# Designing a Nanobody for a Mixed Surface on a Bacterial Oligoketide Cyclase

A protein surface that mixes greasy patches, positive and negative charges, and small polar groups poses an awkward problem. A binder that is only greasy leaves charges unanswered, and one that is only polar wastes the hydrophobic patches. These notes followed a nanobody through successive rounds of change against such a surface, on an oligoketide cyclase from bacteria. Each round altered the best design so far, called the baseline.

Target sequence: MKTIKRQIEINRPQEEVFDLTQDYAKRLDWDSYLAKAYLLGNANEADIGVDSFCQNRYGSVMISRYISFNRPHVAAVTMIKGPFILKRFSGAWNVKEIDKQRSKLTFTYHFELKGGVIGRLLLPIASHFFSSDMNKRLFAIKRHLESNIKRPF

Starting nanobody: EVQLVESGGGLVQPGGSLRLSCAASGSISNVIMKAWYRQAPGKGRELVAGISRSGYTNYADSVKGRFTISRDNAKNTLYLQMNSLRPEDTAVYYCAFDIVNEETFRLESYWGQGTLVTVSS

The predicted pose of the binder on its target:
């Protein structure tokens, strides 16, 4: 089991940061890795036990289930169906208030690859790819939230 | 530990109805999802209907509008009302409860023994 954490400071209130990370109607506005993202069933909002569908630009699909949800602090999902190479995958968003106008956003992956010895050889490559992807997503969230402040009109 | 016992299966003609029940006993705290799955002969187990802790429901496309999942939290019982039954609904139906292990971020699924539903003339 491998754990990767990345974090970024965002100059926005905690609730705004958390709500953007969990708003599937806006997910494609900032997450350029994904081509499709939506909640399954009759759910209009994320909550414990709700499933989500994500598909990246290359056609790869992941279905995840919310296992933790406590607005505006934490949301976590675990993979119930996904890429063949992944044995297990979980993702978590944590938001801590620095002050009323600033937040620390932490993005965490927990994952395990299939394939025994081959999986161990691929683990450093997969870890590098996930780390880079996580950093890009964190920066995209920051730019999205802060761009509206930095454009005086 | 959670123990699940299904009941209500049987033989029914096409167009008929059945109501499945799943009685739960033991420790049921931290259950995030309750679901019915089914497995037809020679096929994999598939989700039929699920209900989240907050009451959101999810149905397989093949059963939407015909099946209704519901629960009675006071009786620790999960239900599946199956209407307009078709021969392709023939399967063993399983009740499943998902509990989160917060230390490992893993789902621990508890399953009933299954109840057979046969839809035939």
């Amino acid at each position: 089991m491998k754990t990767i954490k990345r974090q970024i400071e965002i100059n926005r209130p905690q609730e705004e940061v958390f709500d953007l990370t969990q708003d599937y109607a806006k997910r494609l506005d900032w997450d350029s890795y994904l081509a499709k993202a939506y909640l399954l069933g009759n759910a209009n909002e994320a909550d414990i036990g709700v499933d989500s569908f994500c598909q990246n630009r290359y056609g790869s699909v992941m279905i995840s289930r919310y296992i933790s949800f406590n607005r505006p602090h934490v949301a976590a999902v675990t993979m119930i169906k996904g890429p063949f190479i992944l044995k297990r995958f979980s993702g978590a968003w944590n938001v801590k208030e620095i002050d009323k106008q600033r937040s620390k956003l932490t993005f965490t992956y927990h994952f395990e690859l299939k394939g025994g010895v081959i999986g161990r050889l691929l683990l450093p490559i997969a870890s590098h790819f996930f780390s880079s992807d996580m950093n890009k997503r964190l920066f995209a969230i920051k730019r999205h939230l802060e761009s509206n402040i930095k454009r005086p009109f | 530990e959670v123990q699940l016992v299904e009941s209500g299966g049987g033989l029914v003609q096409p167009g008929g109805s059945l109501r499945l029940s799943c009685a739960a006993s033991g420790s049921i705290s931290n259950v995030i999802m309750k679901a019915w799955y089914r497995q037809a002969p020679g096929k994999g187990r598939e989700l039929v209907a699920g209900i989240s802790r907050s009451g959101y429901t999810n149905y397989a496309d093949s059963v939407k509008g015909r099946f209704t999942i519901s629960r009675d939290n006071a009786k620790n019982t999960l239900y599946l009302q199956m209407n307009s039954l078709r021969p392709e609904d023939t399967a063993v139906y399983y009740c499943a409860f998902d509990i989160v292990n917060e230390e490992t971020f893993r789902l621990e699924s508890y399953w009933g023994q299954g109840t057979l539903v046969t839809v035939s003339s």

Residues were numbered sequentially along each chain. On the target, strands supplied two arginines (R65 and R88), the greasy V50, I67 and I80, and the polar S68, T78, S90 and H110. Nearby loops added N42, the acids E45 and D47, and the greasy L40 and I48. The nanobody could meet them with three loops, CDR1, CDR2 and CDR3. The starting design had no reliably modelled placement on the target.

All verdicts on binding were read from computed structures; no binding was measured.

## Round 1: T57L

The interaction between the target and the T57L variant was predicted to suffer, by a plain margin. The change put a larger, greasy leucine in place of threonine in CDR2, removing a hydroxyl. Neither version had a trustworthy placement, so no contacts could explain the result. The baseline kept T57.

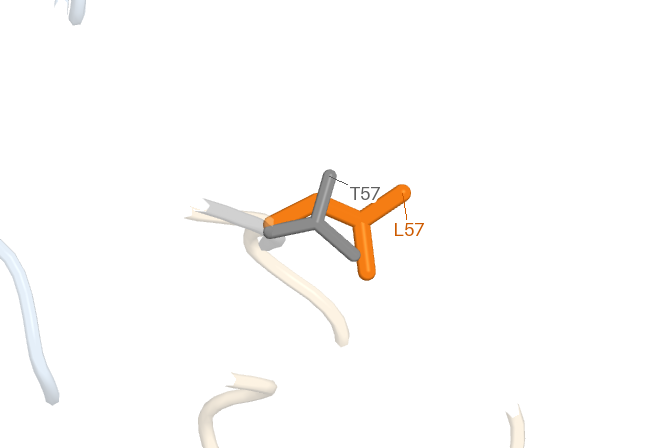
Close-up of T57L, with the old side chain gray and the new one orange, the old binder laid onto the new pose; no target residue (these are blue elsewhere) is close enough to be drawn. These views use one predicted model apiece and draw its polar contacts as dashes; the text counts only contacts that most of the models share.

## Round 2: M33Y and F105Y

Carrying M33Y and F105Y, the binder was predicted to bind far better than the baseline. Before, neither position had a contact that could be trusted. Afterwards, Y33 in CDR1 lay against the target's G49 and R65, while Y105 in CDR3 lay against I67 and H110, its backbone hydrogen-bonded to T78. Aromatic rings can sit well against arginine and greasy side chains, which may have helped. The two changes arrived together, so neither could be credited alone. Both entered the baseline.

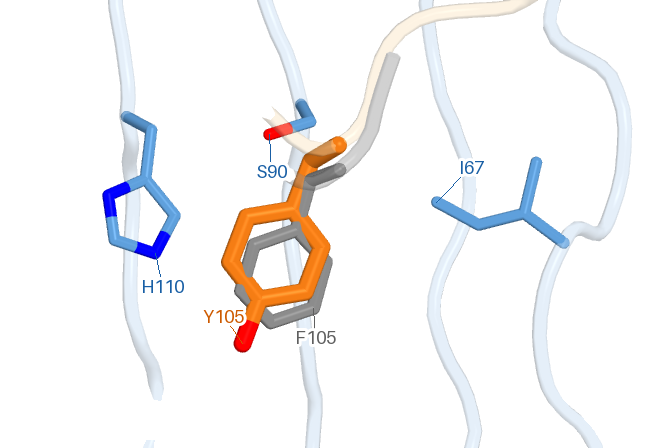
Close-up of F105Y, with target residues I67, S90 and H110.

## Round 3: I32V and T57I

Predicted engagement of the target by the I32V and T57I variant waned sharply. In the baseline, I32 in CDR1 nestled against the target's I48, R65 and I67. T57 held N42 through three hydrogen bonds: one between the two backbones, one from its backbone to the N42 side chain, and one through its own side chain. None of this survived in a dependable form. Isoleucine has no hydroxyl for N42, a likely part of the loss, though the pairing hid each change's share. Both were dropped.

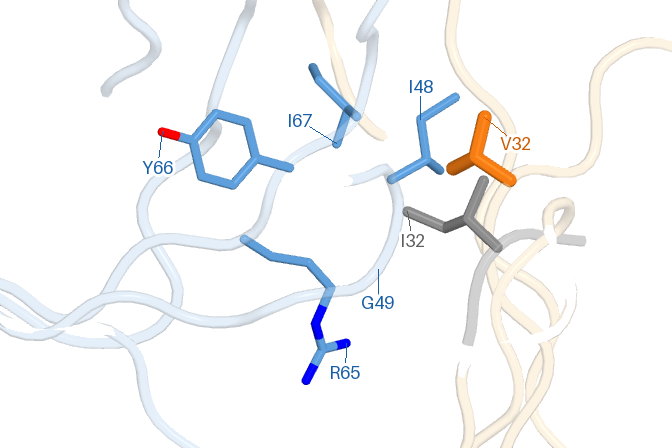
Close-up of I32V, with target residues I48, G49, R65, Y66 and I67.

## Round 4: D98W and R106L

The predicted outcome of D98W and R106L was a large loss of binding to the target. Both positions lie in CDR3. D98 had formed a salt bridge with the target's R65, and R106 had rested against R88 even though both are positively charged. The variant offered no settled contact at either place. Tryptophan carries no charge to pair with R65, which probably mattered, but the two changes were not separated. The baseline kept D98 and R106.

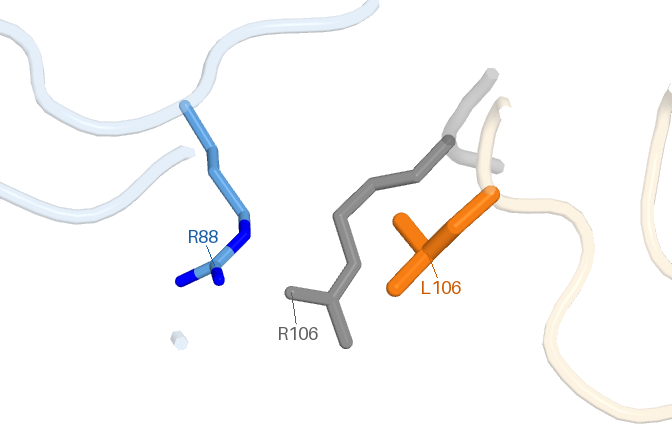
Close-up of R106L, the variant laid onto the earlier design's pose, with target residue R88.

## Round 5: V100K

It was through V100K that the binder was modified, and its predicted affinity for the target rose by a plain margin. In CDR3, V100 had only touched I67. K100 kept that contact and added two side-chain hydrogen bonds, one to the backbone of I67 and one to S68. Lysine pairs a long greasy stem with a polar tip, so it could plausibly serve both neighbors at once. K100 joined the baseline.

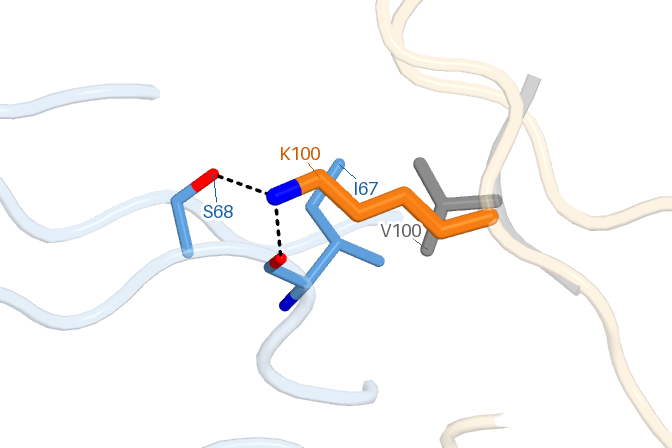
Close-up of V100K, with target residues I67 and S68.

## Round 6: Y56A and R106F

The pair Y56A and R106F was, by prediction, strongly detrimental to binding the target relative to the baseline. In CDR2, Y56 had covered the target's A43, D47 and V50 and hydrogen-bonded to E45; A56 merely grazed V50. In CDR3, F106 gained neighbors, touching M1, R88, F89, S90 and H110. Nearby, T104 gained a backbone hydrogen bond to S90 and Y105 reached A92, while N58 let go of G41. Alanine is too small to replace tyrosine's reach, a likely cost, although the blame could not be divided. The baseline stood.

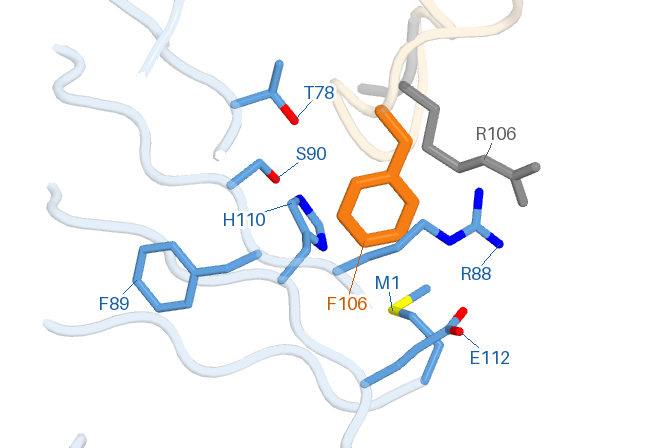
Close-up of R106F, with target residues M1, T78, R88, F89, S90, H110 and E112.

## Round 7: Y33L

The interaction between the target and the Y33L variant was predicted to benefit, by a plain margin. In CDR1, Y33 had rested on G49 and R65; L33 kept only R65. The contact list therefore shrank while the prediction improved, and the contacts do not explain why. L33 replaced Y33 in the baseline.

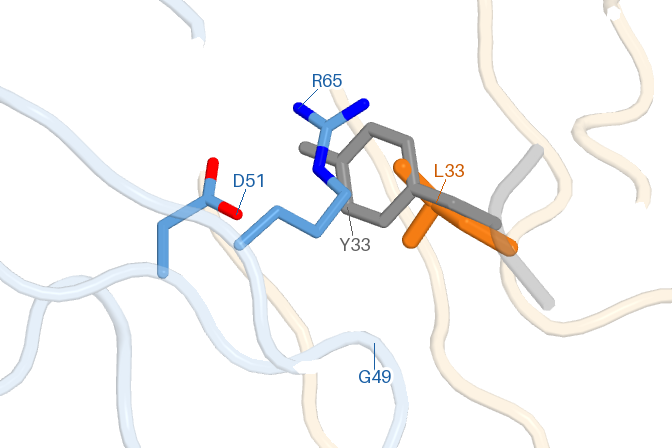
Close-up of Y33L, with target residues G49, D51 and R65.

## Round 8: S54G and L107D

Carrying S54G and L107D, the binder was predicted to bind far worse than the baseline. S54 in CDR2 had hydrogen-bonded to D47, and L107 in CDR3 had filled space against R65, I67 and T78. Neither replacement had a dependable contact. Glycine has no side chain to offer D47, and aspartate puts charge where a greasy group had sat, so either could have contributed. Both were set aside.

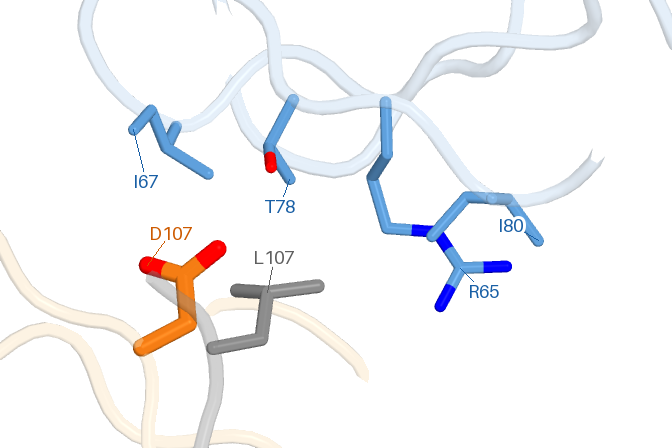
Close-up of L107D, the variant laid onto the earlier design's pose, with target residues R65, I67, T78 and I80.

## Round 9: R106N

Predicted engagement of the target by the R106N variant waned sharply. This time position 106 changed alone. R106 had rested against R88; N106 made only glancing contact with M1, I67, T78, R88 and S90. In CDR2, Y56 picked up N42 but lost its hydrogen bond to E45, and N58 lost both its contact with L40 and its hydrogen bond to the backbone of G41. Asparagine is much shorter than arginine, which may be why its contacts were so slight. Relieving the like charges brought no predicted gain, and R106 remained.

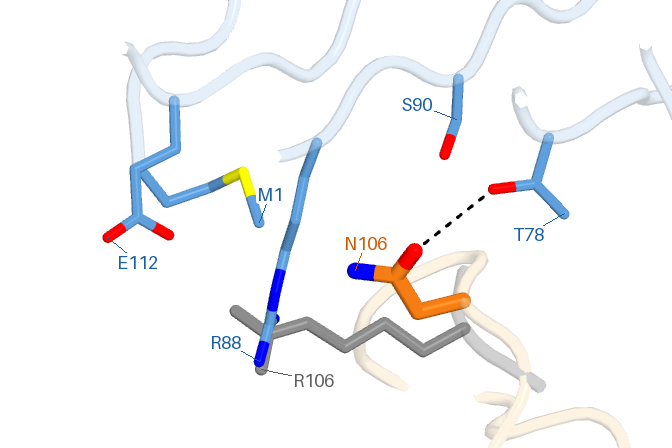
Close-up of R106N, with target residues M1, T78, R88, S90 and E112.

## Round 10: T57S

The predicted outcome of T57S was a plain loss of binding to the target. Serine preserved all three hydrogen bonds that threonine had made to N42, so the listed contacts do not account for the drop. The chemical difference was a single methyl group. T57 stayed in the baseline.

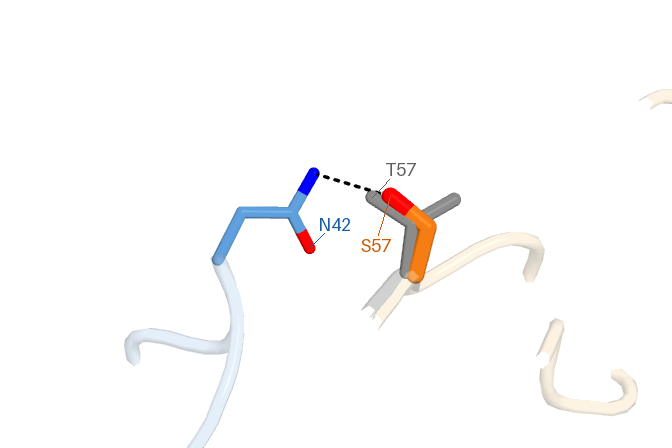
Close-up of T57S, with target residue N42.

## Round 11: I32W

It was through I32W that the binder was modified, and its predicted affinity for the target fell steeply. I32, in CDR1, had sat against the target's I48 and I67. W32 had no contact that could be relied on. Tryptophan is greasy too, so its much greater bulk is the likelier difficulty. The baseline kept I32.

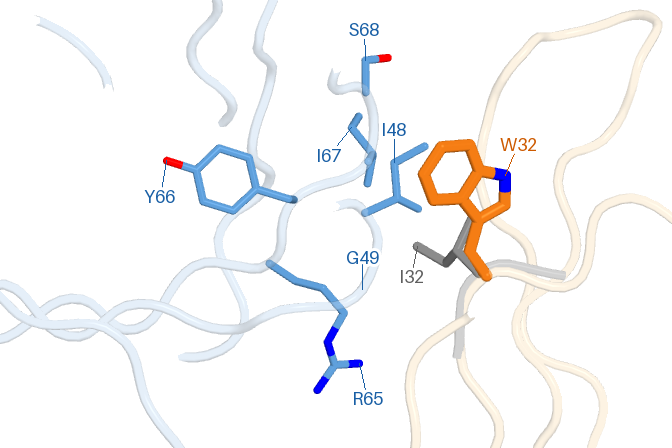
Close-up of I32W, the variant laid onto the earlier design's pose, with target residues I48, G49, R65, Y66, I67 and S68.

## Round 12: Y105N

Y105N was, by prediction, strongly detrimental to binding the target relative to the baseline. Y105 in CDR3 had covered I67 and H110, with its backbone hydrogen-bonded to T78. With N105, all of these contacts disappeared from the model. Asparagine is small and polar and has no ring to lay over I67, a probable reason for the loss. Y105 was retained.

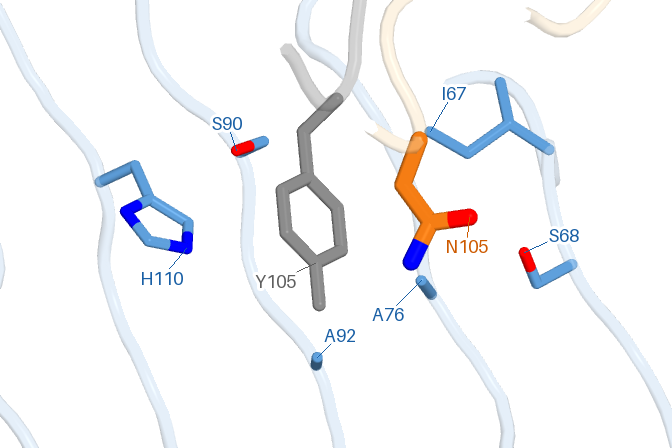
Close-up of Y105N, with target residues I67, S68, A76, S90, A92 and H110.

## Round 13: Y56V and T57Y

The interaction between the target and the variant with Y56V and T57Y was predicted to suffer badly. These neighbors in CDR2 had done different jobs: Y56 covered A43, D47 and V50 and hydrogen-bonded to E45, while T57 held N42. Neither set of contacts remained. Valine cannot hydrogen-bond to E45 through its side chain, which may have contributed, but the changes were not tested apart. The baseline was unaltered.

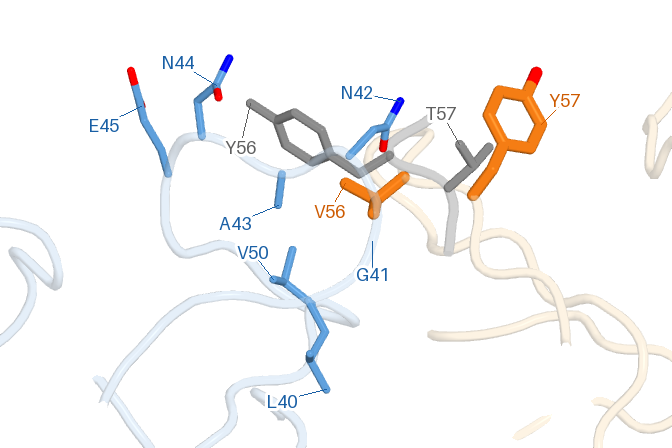
Close-up of Y56V and T57Y, with target residues L40, G41, N42, A43, N44, E45 and V50.

## Round 14: I32L and T57S

Carrying I32L and T57S, the binder was predicted to bind far worse than the baseline. The contacts of I32 with I48 and I67 vanished, as did the hydrogen bonds between T57 and N42. T57S alone had cost less against this same baseline, so I32L probably added harm. Leucine has the same size as isoleucine but branches differently, a hint that shape matters here. Neither change was kept.

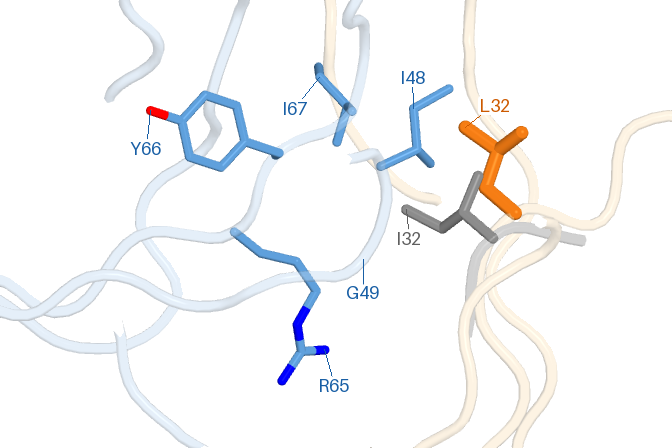
Close-up of I32L, with target residues I48, G49, R65, Y66 and I67.

## Round 15: R53I and Y105L

Predicted engagement of the target by the R53I and Y105L variant waned by a plain margin. In CDR2, I53 touched I48 just as R53 had. In CDR3, L105 kept I67 but lost H110 and the backbone hydrogen bond to T78. Leucine is greasy but lacks an aromatic ring, which might explain the partial contact. The share of R53I stayed unknown, and the baseline held.

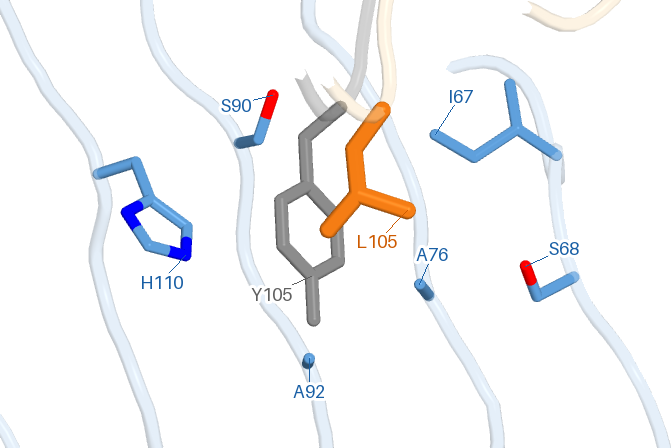
Close-up of Y105L, with target residues I67, S68, A76, S90, A92 and H110.

## Round 16: L33W

The predicted outcome of L33W was a large loss of binding to the target. Both L33 and W33 lay against R65, so the direct contact looked alike. Elsewhere, N58 in CDR2 lost its contact with L40. Tryptophan's bulk may have disturbed the fit, though the contacts show this only indirectly. L33 stayed.

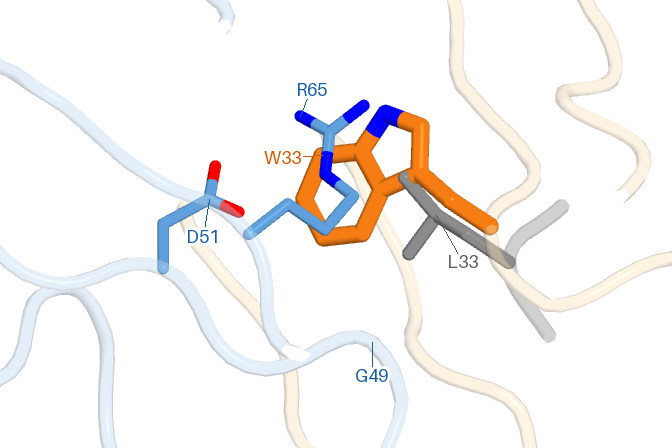
Close-up of L33W, with target residues G49, D51 and R65.

## Round 17: L33F

It was through L33F that the binder was modified, and its predicted affinity for the target held steady. F33 touched G49 as well as R65, and Y56 gained a contact with N42. These additions brought no clear predicted advantage. The baseline continued with L33.

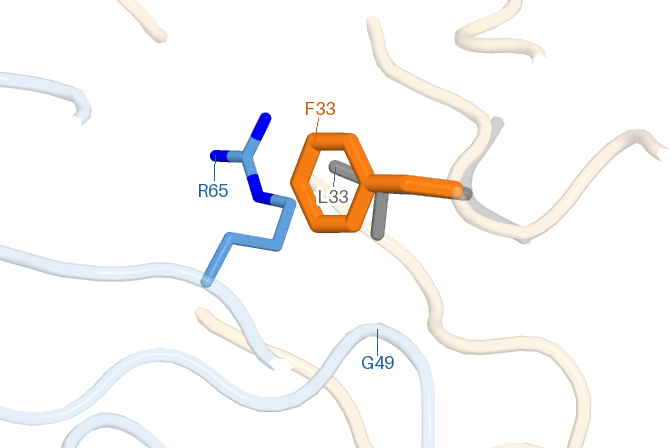
Close-up of L33F, with target residues G49 and R65.

## Round 18: L33E and R106F

The pair L33E and R106F was, by prediction, strongly detrimental to binding the target relative to the baseline. L33 had rested against R65 and R106 against R88; neither replacement made a dependable contact. Glutamate could in principle attract R65, but it also swaps a greasy side chain for a charged one, which may not suit this spot. The pairing left the cause open, and both changes were dropped.

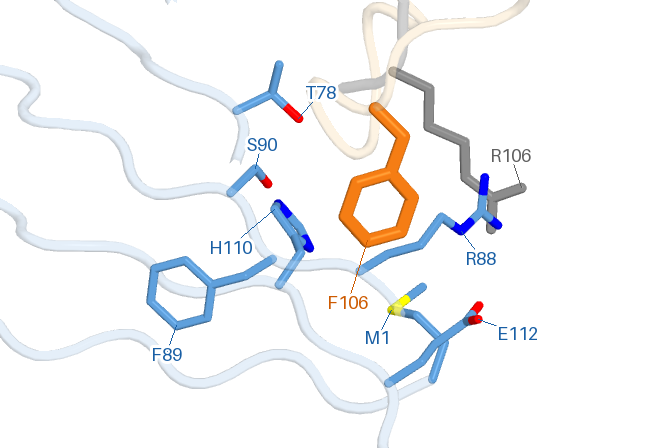
Close-up of R106F, with target residues M1, T78, R88, F89, S90, H110 and E112.

## The best design and its lessons

The best design was the baseline set in round 7. It differed from the start by M33L, V100K and F105Y, and was predicted to bind far better, with moderate confidence in its modelled interface.

Final nanobody: EVQLVESGGGLVQPGGSLRLSCAASGSISNVILKAWYRQAPGKGRELVAGISRSGYTNYADSVKGRFTISRDNAKNTLYLQMNSLRPEDTAVYYCAFDIKNEETYRLESYWGQGTLVTVSS

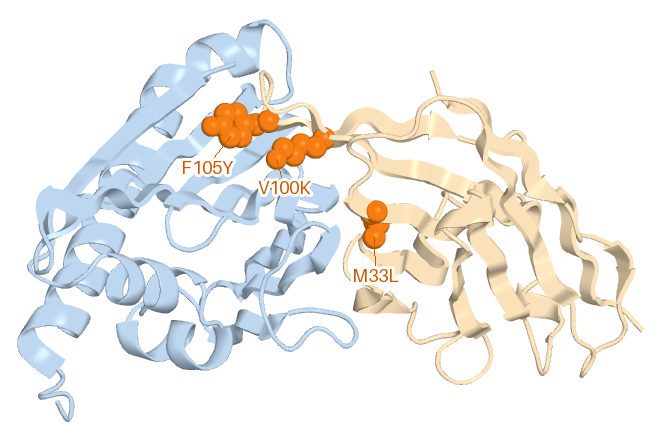
The whole final complex, target pale blue and binder pale orange, with the side chains that differ from the start as orange spheres.

The predictions favor a binder that answers each part of this surface in kind. In CDR3, K100 suits I67 and S68 by being both greasy and polar. Position 105 seems to want an aromatic ring over I67 and H110: asparagine alone was sharply worse, and leucine did worse in a pair. R106 is best left alone despite facing R88, since asparagine failed by itself and leucine and phenylalanine appeared only in losing pairs. D98, opposite R65, and the greasy L107 also look worth keeping, though each was tested only in company.

In CDR1, position 32 favors isoleucine against I48 and I67. Tryptophan was clearly unfavorable, while valine and leucine were tested only in pairs. Position 33 favors a greasy side chain of moderate size beside R65: leucine and phenylalanine came out level, tyrosine lower and tryptophan much lower. Glutamate fared badly, but in a pair.

In CDR2, T57 is favored at N42, and even serine, with the same hydrogen bonds, was predicted to be weaker. Y56, which covers V50 and reaches E45, and S54, which meets D47, are sensible to retain, with the caution that their replacements were never isolated. Above all, the predictions warn against judging a change by its number of contacts: Y33L lost one and improved, while L33F gained some and did not.